# Shaping a minibinder against a Photobacterium lipoprotein

The target is a lipoprotein from Photobacterium, shown here as a sequence that may be a single domain of it.

Target sequence: MALIIGCSDVVNEHYDNYTDAVQAGLFERGWLPGILPDSATEIHASNQLDKNTAEGYFHLPEQALTEFISRLTPVADQAASDASPQTSNNGKSFQYFINNDIWTFTIYDNGNVSYTLKQTDTSNNK

The site combines acidic side chains (D9, E28, D50, D101) with hydrophobic ones (V11, W31, L49), along with R29, G30, N52 and the stretch around Q119. The binder has 66 residues and faces the site with its helices 2 and 3 and its C-terminal end.

Starting binder: NSMSMEEFLEKLERFKNGSPEEREILKKEMAPNGRDRMRDVKQGKAKSLSDEEREEALELIKEVLQ

Predicted complex (target, then binder):
Amino acid sequence: MALIIGCSDVVNEHYDNYTDAVQAGLFERGWLPGILPDSATEIHASNQLDKNTAEGYFHLPEQALTEFISRLTPVADQAASDASPQTSNNGKSFQYFINNDIWTFTIYDNGNVSYTLKQTDTSNNK
Amino acid sequence: NSMSMEEFLEKLERFKNGSPEEREILKKEMAPNGRDRMRDVKQGKAKSLSDEEREEALELIKEVLQ
Repeated sequence: MALIIGCSDVVNEHYDNYTDAVQAGLFERGWLPGILPDSATEIHASNQLDKNTAEGYFHLPEQALTEFISRLTPVADQAASDASPQTSNNGKSFQYFINNDIWTFTIYDNGNVSYTLKQTDTSNNK
Repeated sequence: NSMSMEEFLEKLERFKNGSPEEREILKKEMAPNGRDRMRDVKQGKAKSLSDEEREEALELIKEVLQ
């Protein structure tokens, strides 16, 4: 019998909108950060309970993108030659640091956002 | 996030044995600390727990996080 190491502790959650996710306690449990705009829709979260990591995606209307980005730190802030902020399918990556969490968002011009959550390795007392 | 490990484990025991209403209340109280406490328990920082109690605590914390 082959040993299969699967995602037995992965919980997938889907909510049509921000209000539904709040009512389900997704934010309260720490699986999405409080700086997410309340206009977010089609929220998909895949939470690895055992590893304290998560990934997922959601959609933001156009009018919410600039404000959401203003809450984040650009990852590719170096003047790399191809780092122009074009309106292409190439997502732009941003981070949000809070407590022991590192959130990474990839934001596309069409309003789609993908994300990951990881914890820092250094300390759990912040 | 000021809830101590001792305080968290006490709430977790009440969560284990609680009515559905009590479990919901305790889940909300523990949820903000749940991911950090999962990490702590896995790292052996809950020194009062036997190996069996540690595994049970990890399963209960997963319920809190769901």

All structures and contacts here are computed, and every verdict on binding is a prediction from a modeled interface rather than a measurement. Each step makes one mutation in the template, meaning the best design so far, and is judged against it.

## Helices 2 and 3 across the site

Step 1. The binder's P32, in helix 2, only grazes the target's E28. What does P32K do?

Result: Computed binding drops sharply, and the variant has no reliable pose. Lysine might seem a natural partner for glutamate, but proline's compact, rigid ring may be needed to shape this part of the helix.

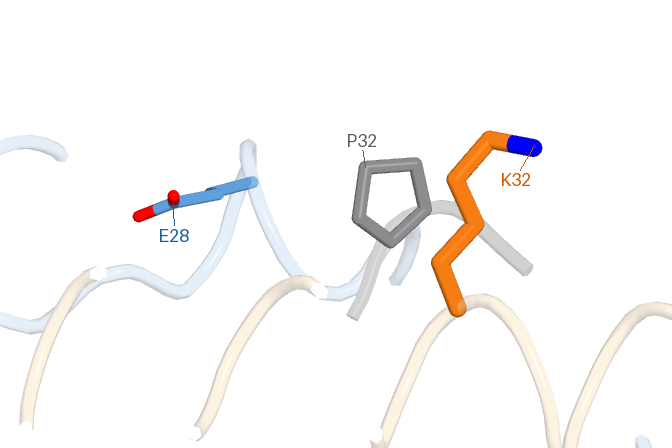
P32K overlaid on the template's pose near the target's E28, with the old side chain gray, the new one orange and target residues blue. Here and below, any dashes link polar atoms that lie close in one sampled model; the description keeps to bonds found in a majority of the models.

Step 2. In helix 3, the binder's K62 lies against the target's D9, L49 and D50 and forms a salt bridge with D9. How does K62V fare?

Result: It is expected to be a far weaker binder, with no dependable placement on the target. Valine is short and uncharged, so it probably cannot reach or complement the aspartates.

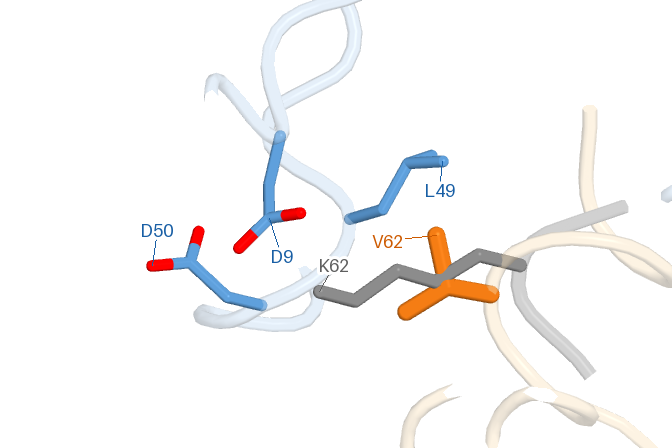
K62V with the target's D9, L49 and D50.

Step 3. The binder's M38, in helix 2, makes only glancing contact with the target's L49 and N52. What follows from M38Y?

Result: Predicted affinity falls steeply, and the binding arrangement becomes uncertain. A stiff aromatic ring may not fit where flexible methionine does, so light contact need not mean spare room.

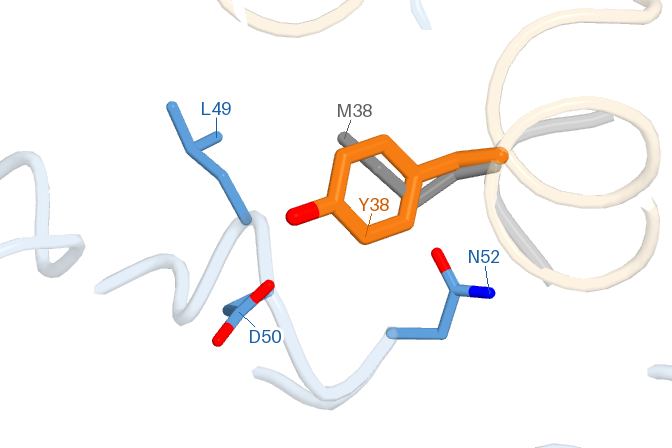
M38Y superimposed on the template's pose, beside the target's L49, D50 and N52.

## Around the target's W31 and D9

Step 4. The binder's R35, in helix 2, hydrogen-bonds to the target's G30 backbone, rests against W31 and N52, and forms a salt bridge with D101. Its own backbone bonds to N52. What happens with R35K?

Result: The mutation is predicted to weaken binding. Lysine keeps all these interactions and adds contact with the target's L117, so the contacts alone do not explain the decline. Arginine's broad, flat guanidinium group may serve these partners better than a small amine.

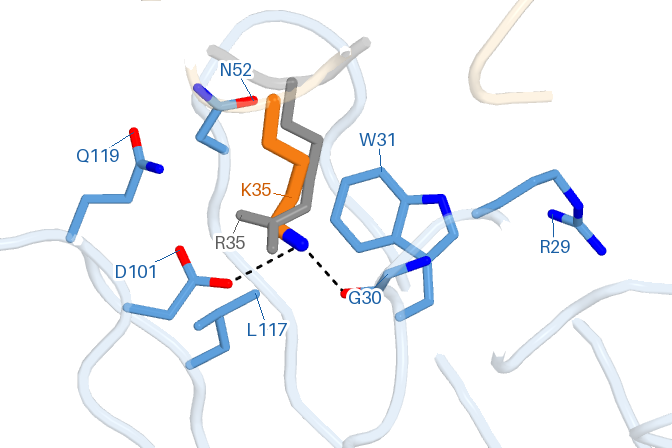
R35K among the target's R29, G30, W31, N52, D101, L117 and Q119.

Step 5. The backbone of the binder's L65, in helix 3, hydrogen-bonds to the target's R29 and W31, and the residue nestles against W31. What is the effect of L65A?

Result: Computed binding goes down. Alanine keeps the bond to W31 but loses the packing there and the bond to R29. It now touches the target's L49, as do the binder's R35 and M38, and R35 also reaches L117. These gains apparently cannot replace leucine's hydrophobic bulk.

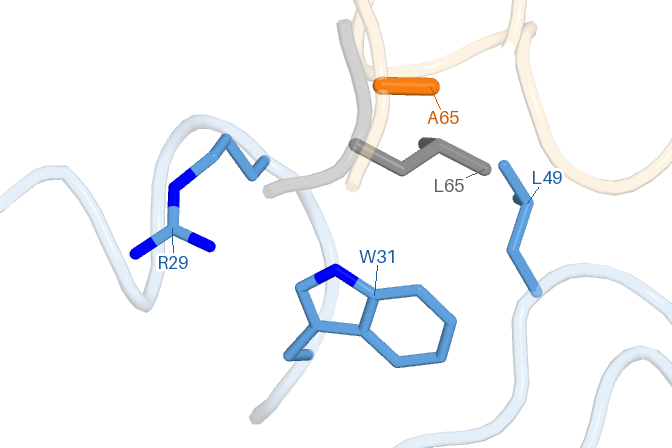
L65A with the target's R29, W31 and L49.

Step 6. With the binder's leucine again beside the target's R29 and W31, how does L65R compare?

Result: This is a much poorer predicted binder, lacking a trustworthy pose. Arginine is probably too long and polar for the spot, and it would bring positive charge near the target's R29.

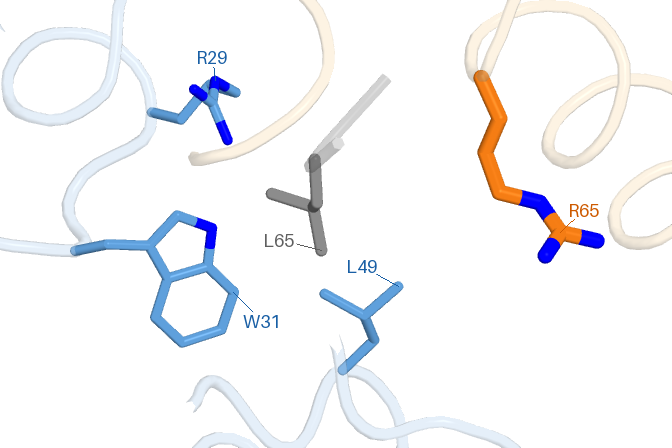
L65R placed on the template's pose, near the target's R29, W31 and L49.

Step 7. The binder's R35 links the target's G30, W31, N52 and D101. What comes of R35P?

Result: Predicted affinity plunges, and no clear pose emerges. Proline cannot make arginine's side-chain bonds, and it may also distort helix 2.

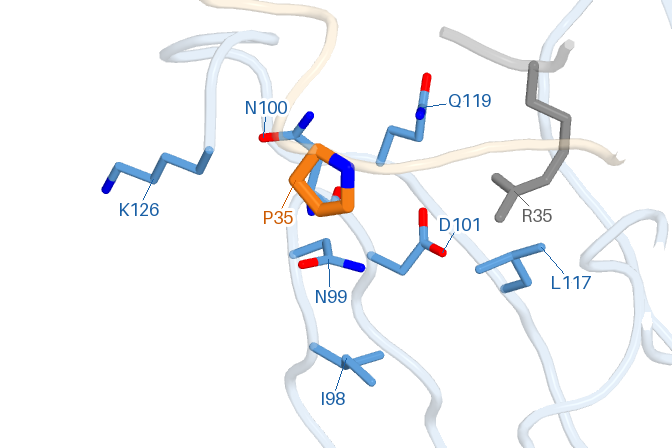
R35P overlaid on the template's pose, with target residues including N100, D101, L117 and Q119.

Step 8. The binder's K62 pairs with the target's D9 while touching L49 and D50. What does K62R change?

Result: The variant is expected to be a weaker binder. Arginine stays against the target's L49 but forms its salt bridge with D50 and leaves D9. This suggests that the position of the charge matters as well as its sign.

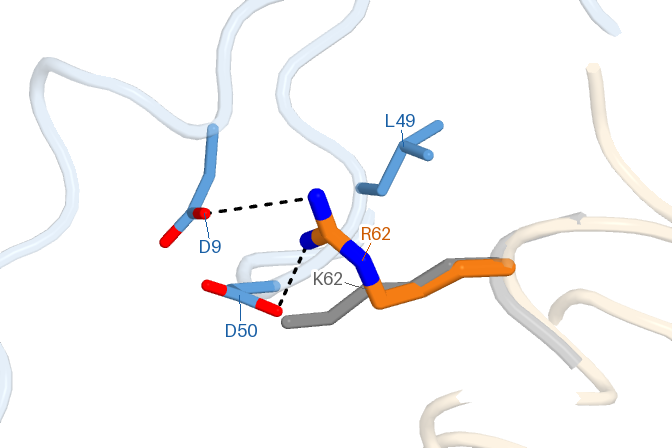
K62R beside the target's D9, L49 and D50.

## The acidic edges at the target's E28, D50 and D9

Step 9. The binder's K28, in helix 2, just brushes the target's E28. How does K28H turn out?

Result: Computed binding goes up, and K28H enters the template. Histidine lies against the target's E28 and hydrogen-bonds to it, perhaps because a short, firm ring holds its donor in place better than a mobile lysine. Elsewhere, the binder's R35 gains contact with the target's L117, while the binder's Q66 loses a backbone bond to R29.

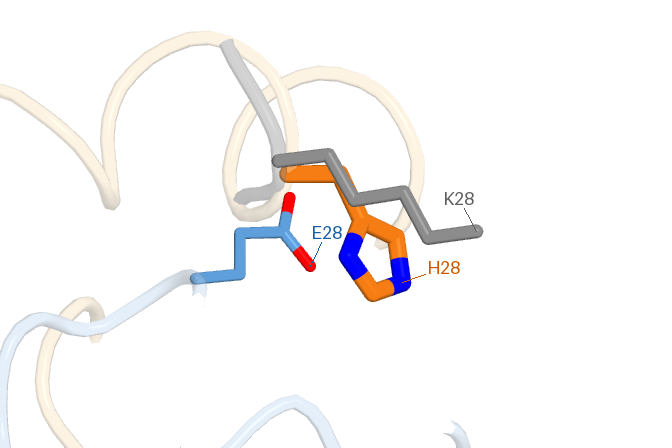
K28H next to the target's E28.

Step 10. The binder's K42, in helix 2, donates a hydrogen bond to the backbone of the target's D50. What does K42F do?

Result: Predicted affinity falls. Phenylalanine finds no lasting contact, probably because it has no donor to offer this polar edge. The binder's M38 picks up the target's L49, while R35 loses touch with L117.

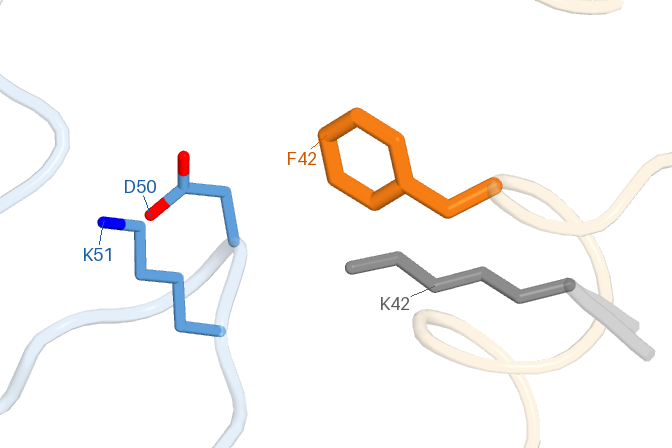
K42F with the target's D50 and K51.

Step 11. The binder's K62 still holds its salt bridge to the target's D9, alongside L49 and D50. What happens with K62H?

Result: The mutation is predicted to weaken binding greatly. Histidine hydrogen-bonds to D9 and touches L49, but the salt bridge and the D50 contact vanish, as does the contact of the binder's R35 with L117. A shorter, mostly neutral side chain seems a poor substitute for a charge that reaches D9.

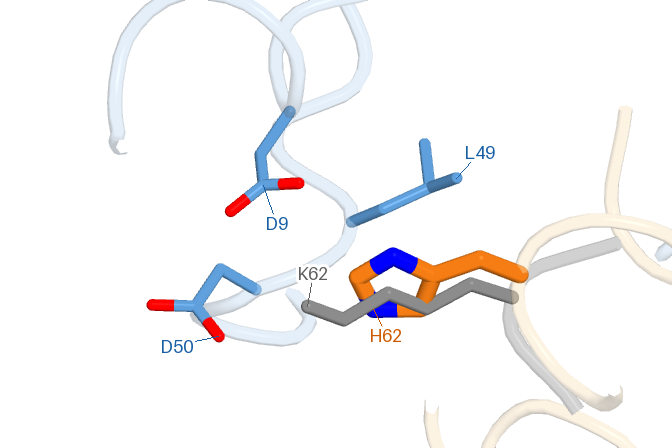
K62H near the target's D9, L49 and D50.

Step 12. The binder's C-terminal Q66 rests on the target's V11 and L49. What is the effect of Q66R?

Result: The variant is a better predicted binder and becomes the template, carrying K28H and Q66R. Arginine keeps both contacts, adds a salt bridge with the target's D9 and restores the backbone bond to R29, though the binder's R35 slips off L117. A long side chain with a charged tip likely suits a hydrophobic patch bordered by an aspartate.

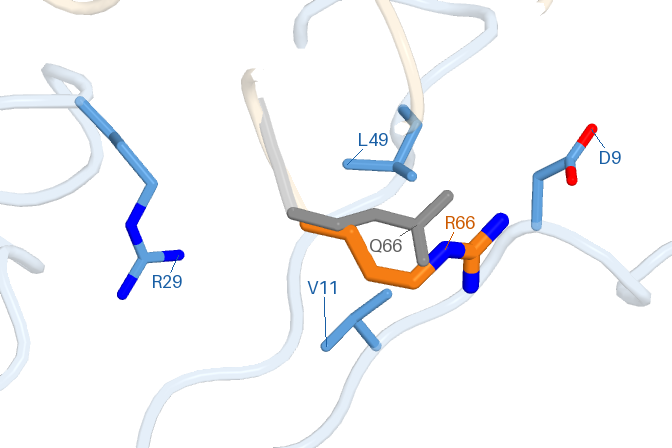
Q66R with the target's D9, V11, R29 and L49.

## From the target's T120 loop to E28 and W31

Step 13. The binder's R39, in helix 2, hydrogen-bonds to the backbone of the target's T120. How does the charge reversal R39E fare?

Result: Computed binding is about unchanged, and the template keeps arginine. Glutamate loses that bond and only skims the target's N52 and Q119. Meanwhile, the binder's R35 gains a hydrogen bond to N52 and contact with G30 and L117. Either the T120 bond contributes little or these gains offset its loss.

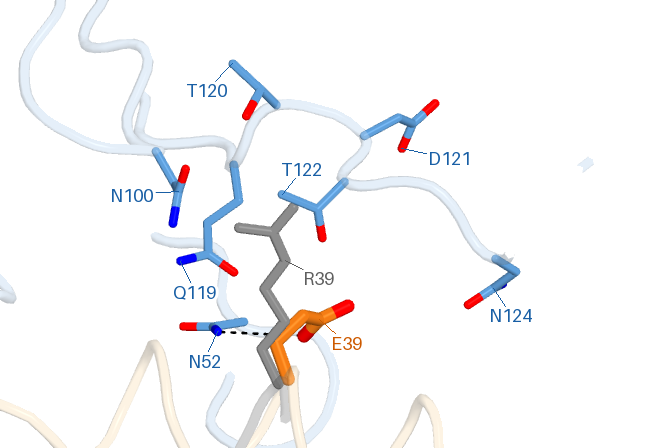
R39E among target residues including N52, N100, Q119 and T120.

Step 14. In this template, the binder's P32 sits against the target's E28. What follows from P32Y?

Result: It is expected to be a much weaker binder, and its placement is uncertain. Tyrosine, like lysine earlier, is larger than proline and lacks its backbone constraint, and either difference could be responsible.

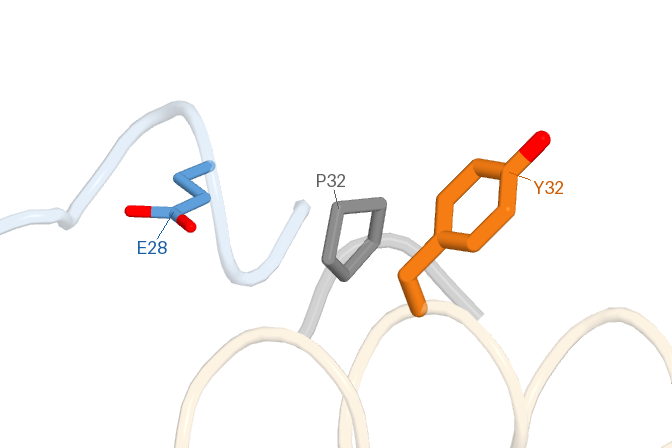
P32Y superimposed on the template's pose, beside the target's E28.

Step 15. The binder's L65 has backbone hydrogen bonds to the target's R29 and W31. What does L65F do?

Result: Predicted affinity drops heavily, with no convincing pose. Being hydrophobic is apparently not enough, and the wide, flat ring may push the backbone away from its partners.

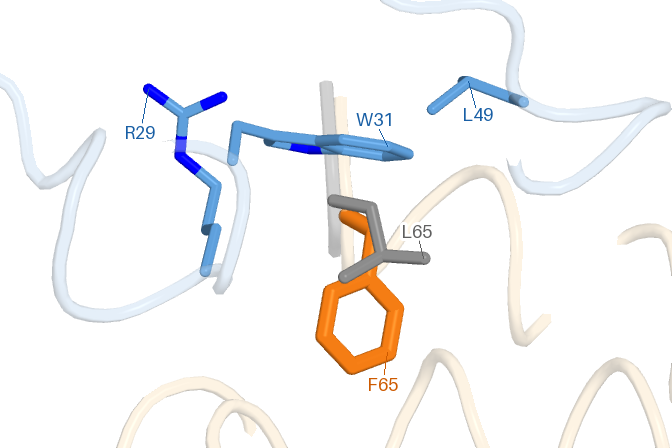
L65F with the target's R29, W31 and L49.

Step 16. Starting from those same backbone bonds to the target's R29 and W31, how does L65A fare now that the binder carries H28 and R66?

Result: Computed binding goes down again, this time by a wide margin. Only the W31 bond survives at this position, and the binder's R39 loses its bond to the target's T120. Since smaller, larger and charged replacements all lower predicted affinity, leucine's particular shape probably seats this end of the helix.

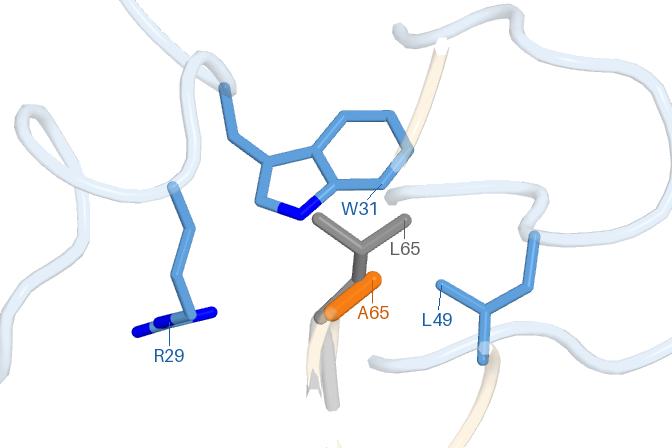
L65A in the updated template, near the target's R29, W31 and L49.

Step 17. The binder's R35 still engages the target's G30, W31, N52 and D101. What comes of R35T?

Result: This is a far poorer predicted binder, without a reliable pose. Threonine is likely too short to span these partners and has no charge for D101. Of the replacements tried here, only the long, positive lysine retains a clear pose.

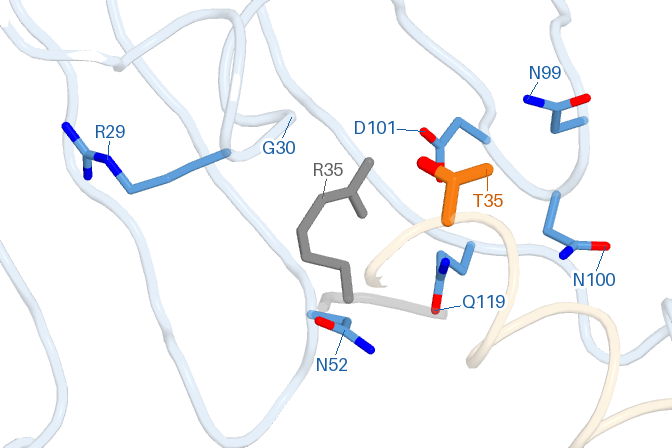
R35T laid over the template's pose, with target residues including G30, N52 and D101.

Step 18. The binder's H28 touches the target's E28 and hydrogen-bonds to it. How does H28F compare?

Result: The mutation is predicted to weaken binding severely. Phenylalanine still touches E28 but cannot hydrogen-bond to it. The binder's A31 also loses contact with E28, and R39 loses its T120 bond. Histidine's advantage therefore seems to depend on the polarity of its ring.

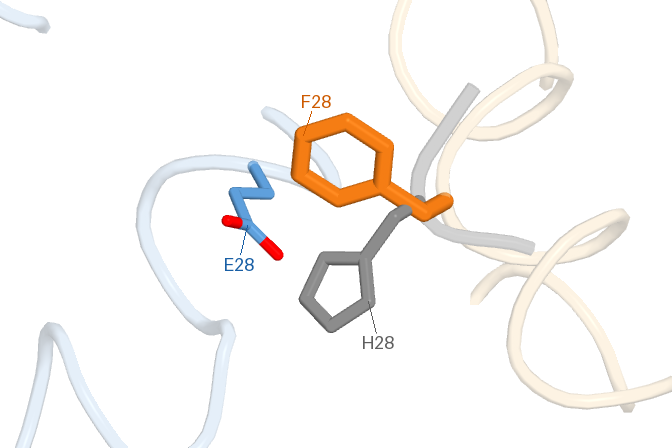
H28F beside the target's E28.

Step 19. The binder's M30, in helix 2, has no persistent contact with the target. What does M30L do?

Result: Predicted affinity rises, and M30L joins the template. Leucine makes no lasting target contact either, but the binder's L65 now packs against the target's R29. The effect is probably indirect, perhaps through better packing between the binder's own helices, though the contacts do not establish this.

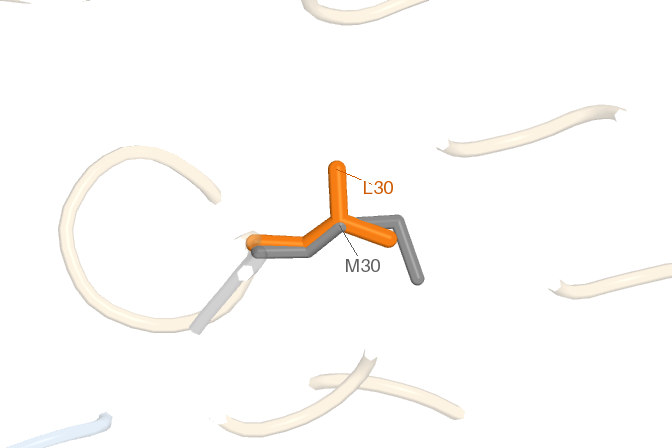
M30L, with no target residue close enough to be drawn.

## What the target asks of a binder

The best design combines K28H, M30L and Q66R, and is expected to be a much stronger binder than the starting design, with a confidently modeled interface.

Final binder: NSMSMEEFLEKLERFKNGSPEEREILKHELAPNGRDRMRDVKQGKAKSLSDEEREEALELIKEVLR

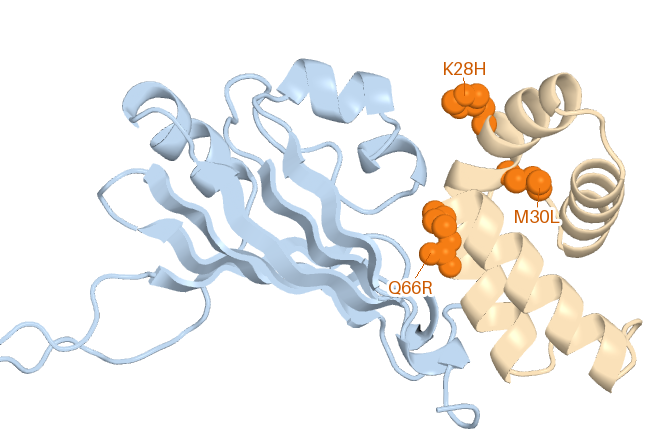
The whole final complex, with the target pale blue, the binder pale orange and the side chains changed from the start as orange spheres.

The predictions favor an interface carried by binder positions 35, 62 and 65. Arginine at 35 spans the target's G30, W31, N52 and D101. Lysine at 62 places its charge at the target's D9, and in the final design at D50 too. Leucine at 65 fits against the target's R29 and W31, with its backbone bonded to both.

Around these anchors, the predictions favor histidine at binder position 28 to hydrogen-bond to the target's E28, arginine at 66 to cover V11 and L49 while pairing with D9, and a donor such as lysine at 42 for the D50 backbone. The binder's P32 and M38 are best kept despite their modest contacts, and leucine is preferred to methionine at 30, away from the target. Position 39 tolerates a charge reversal.

The predictions argue against hydrophobic aromatic rings at binder positions 28, 42 and 65, tyrosine at 32 or 38, and short side chains at any of the anchors. They also discourage adding positive charge without regard to fit, as at 32 and 65, and treating lysine and arginine as interchangeable at 35 and 62.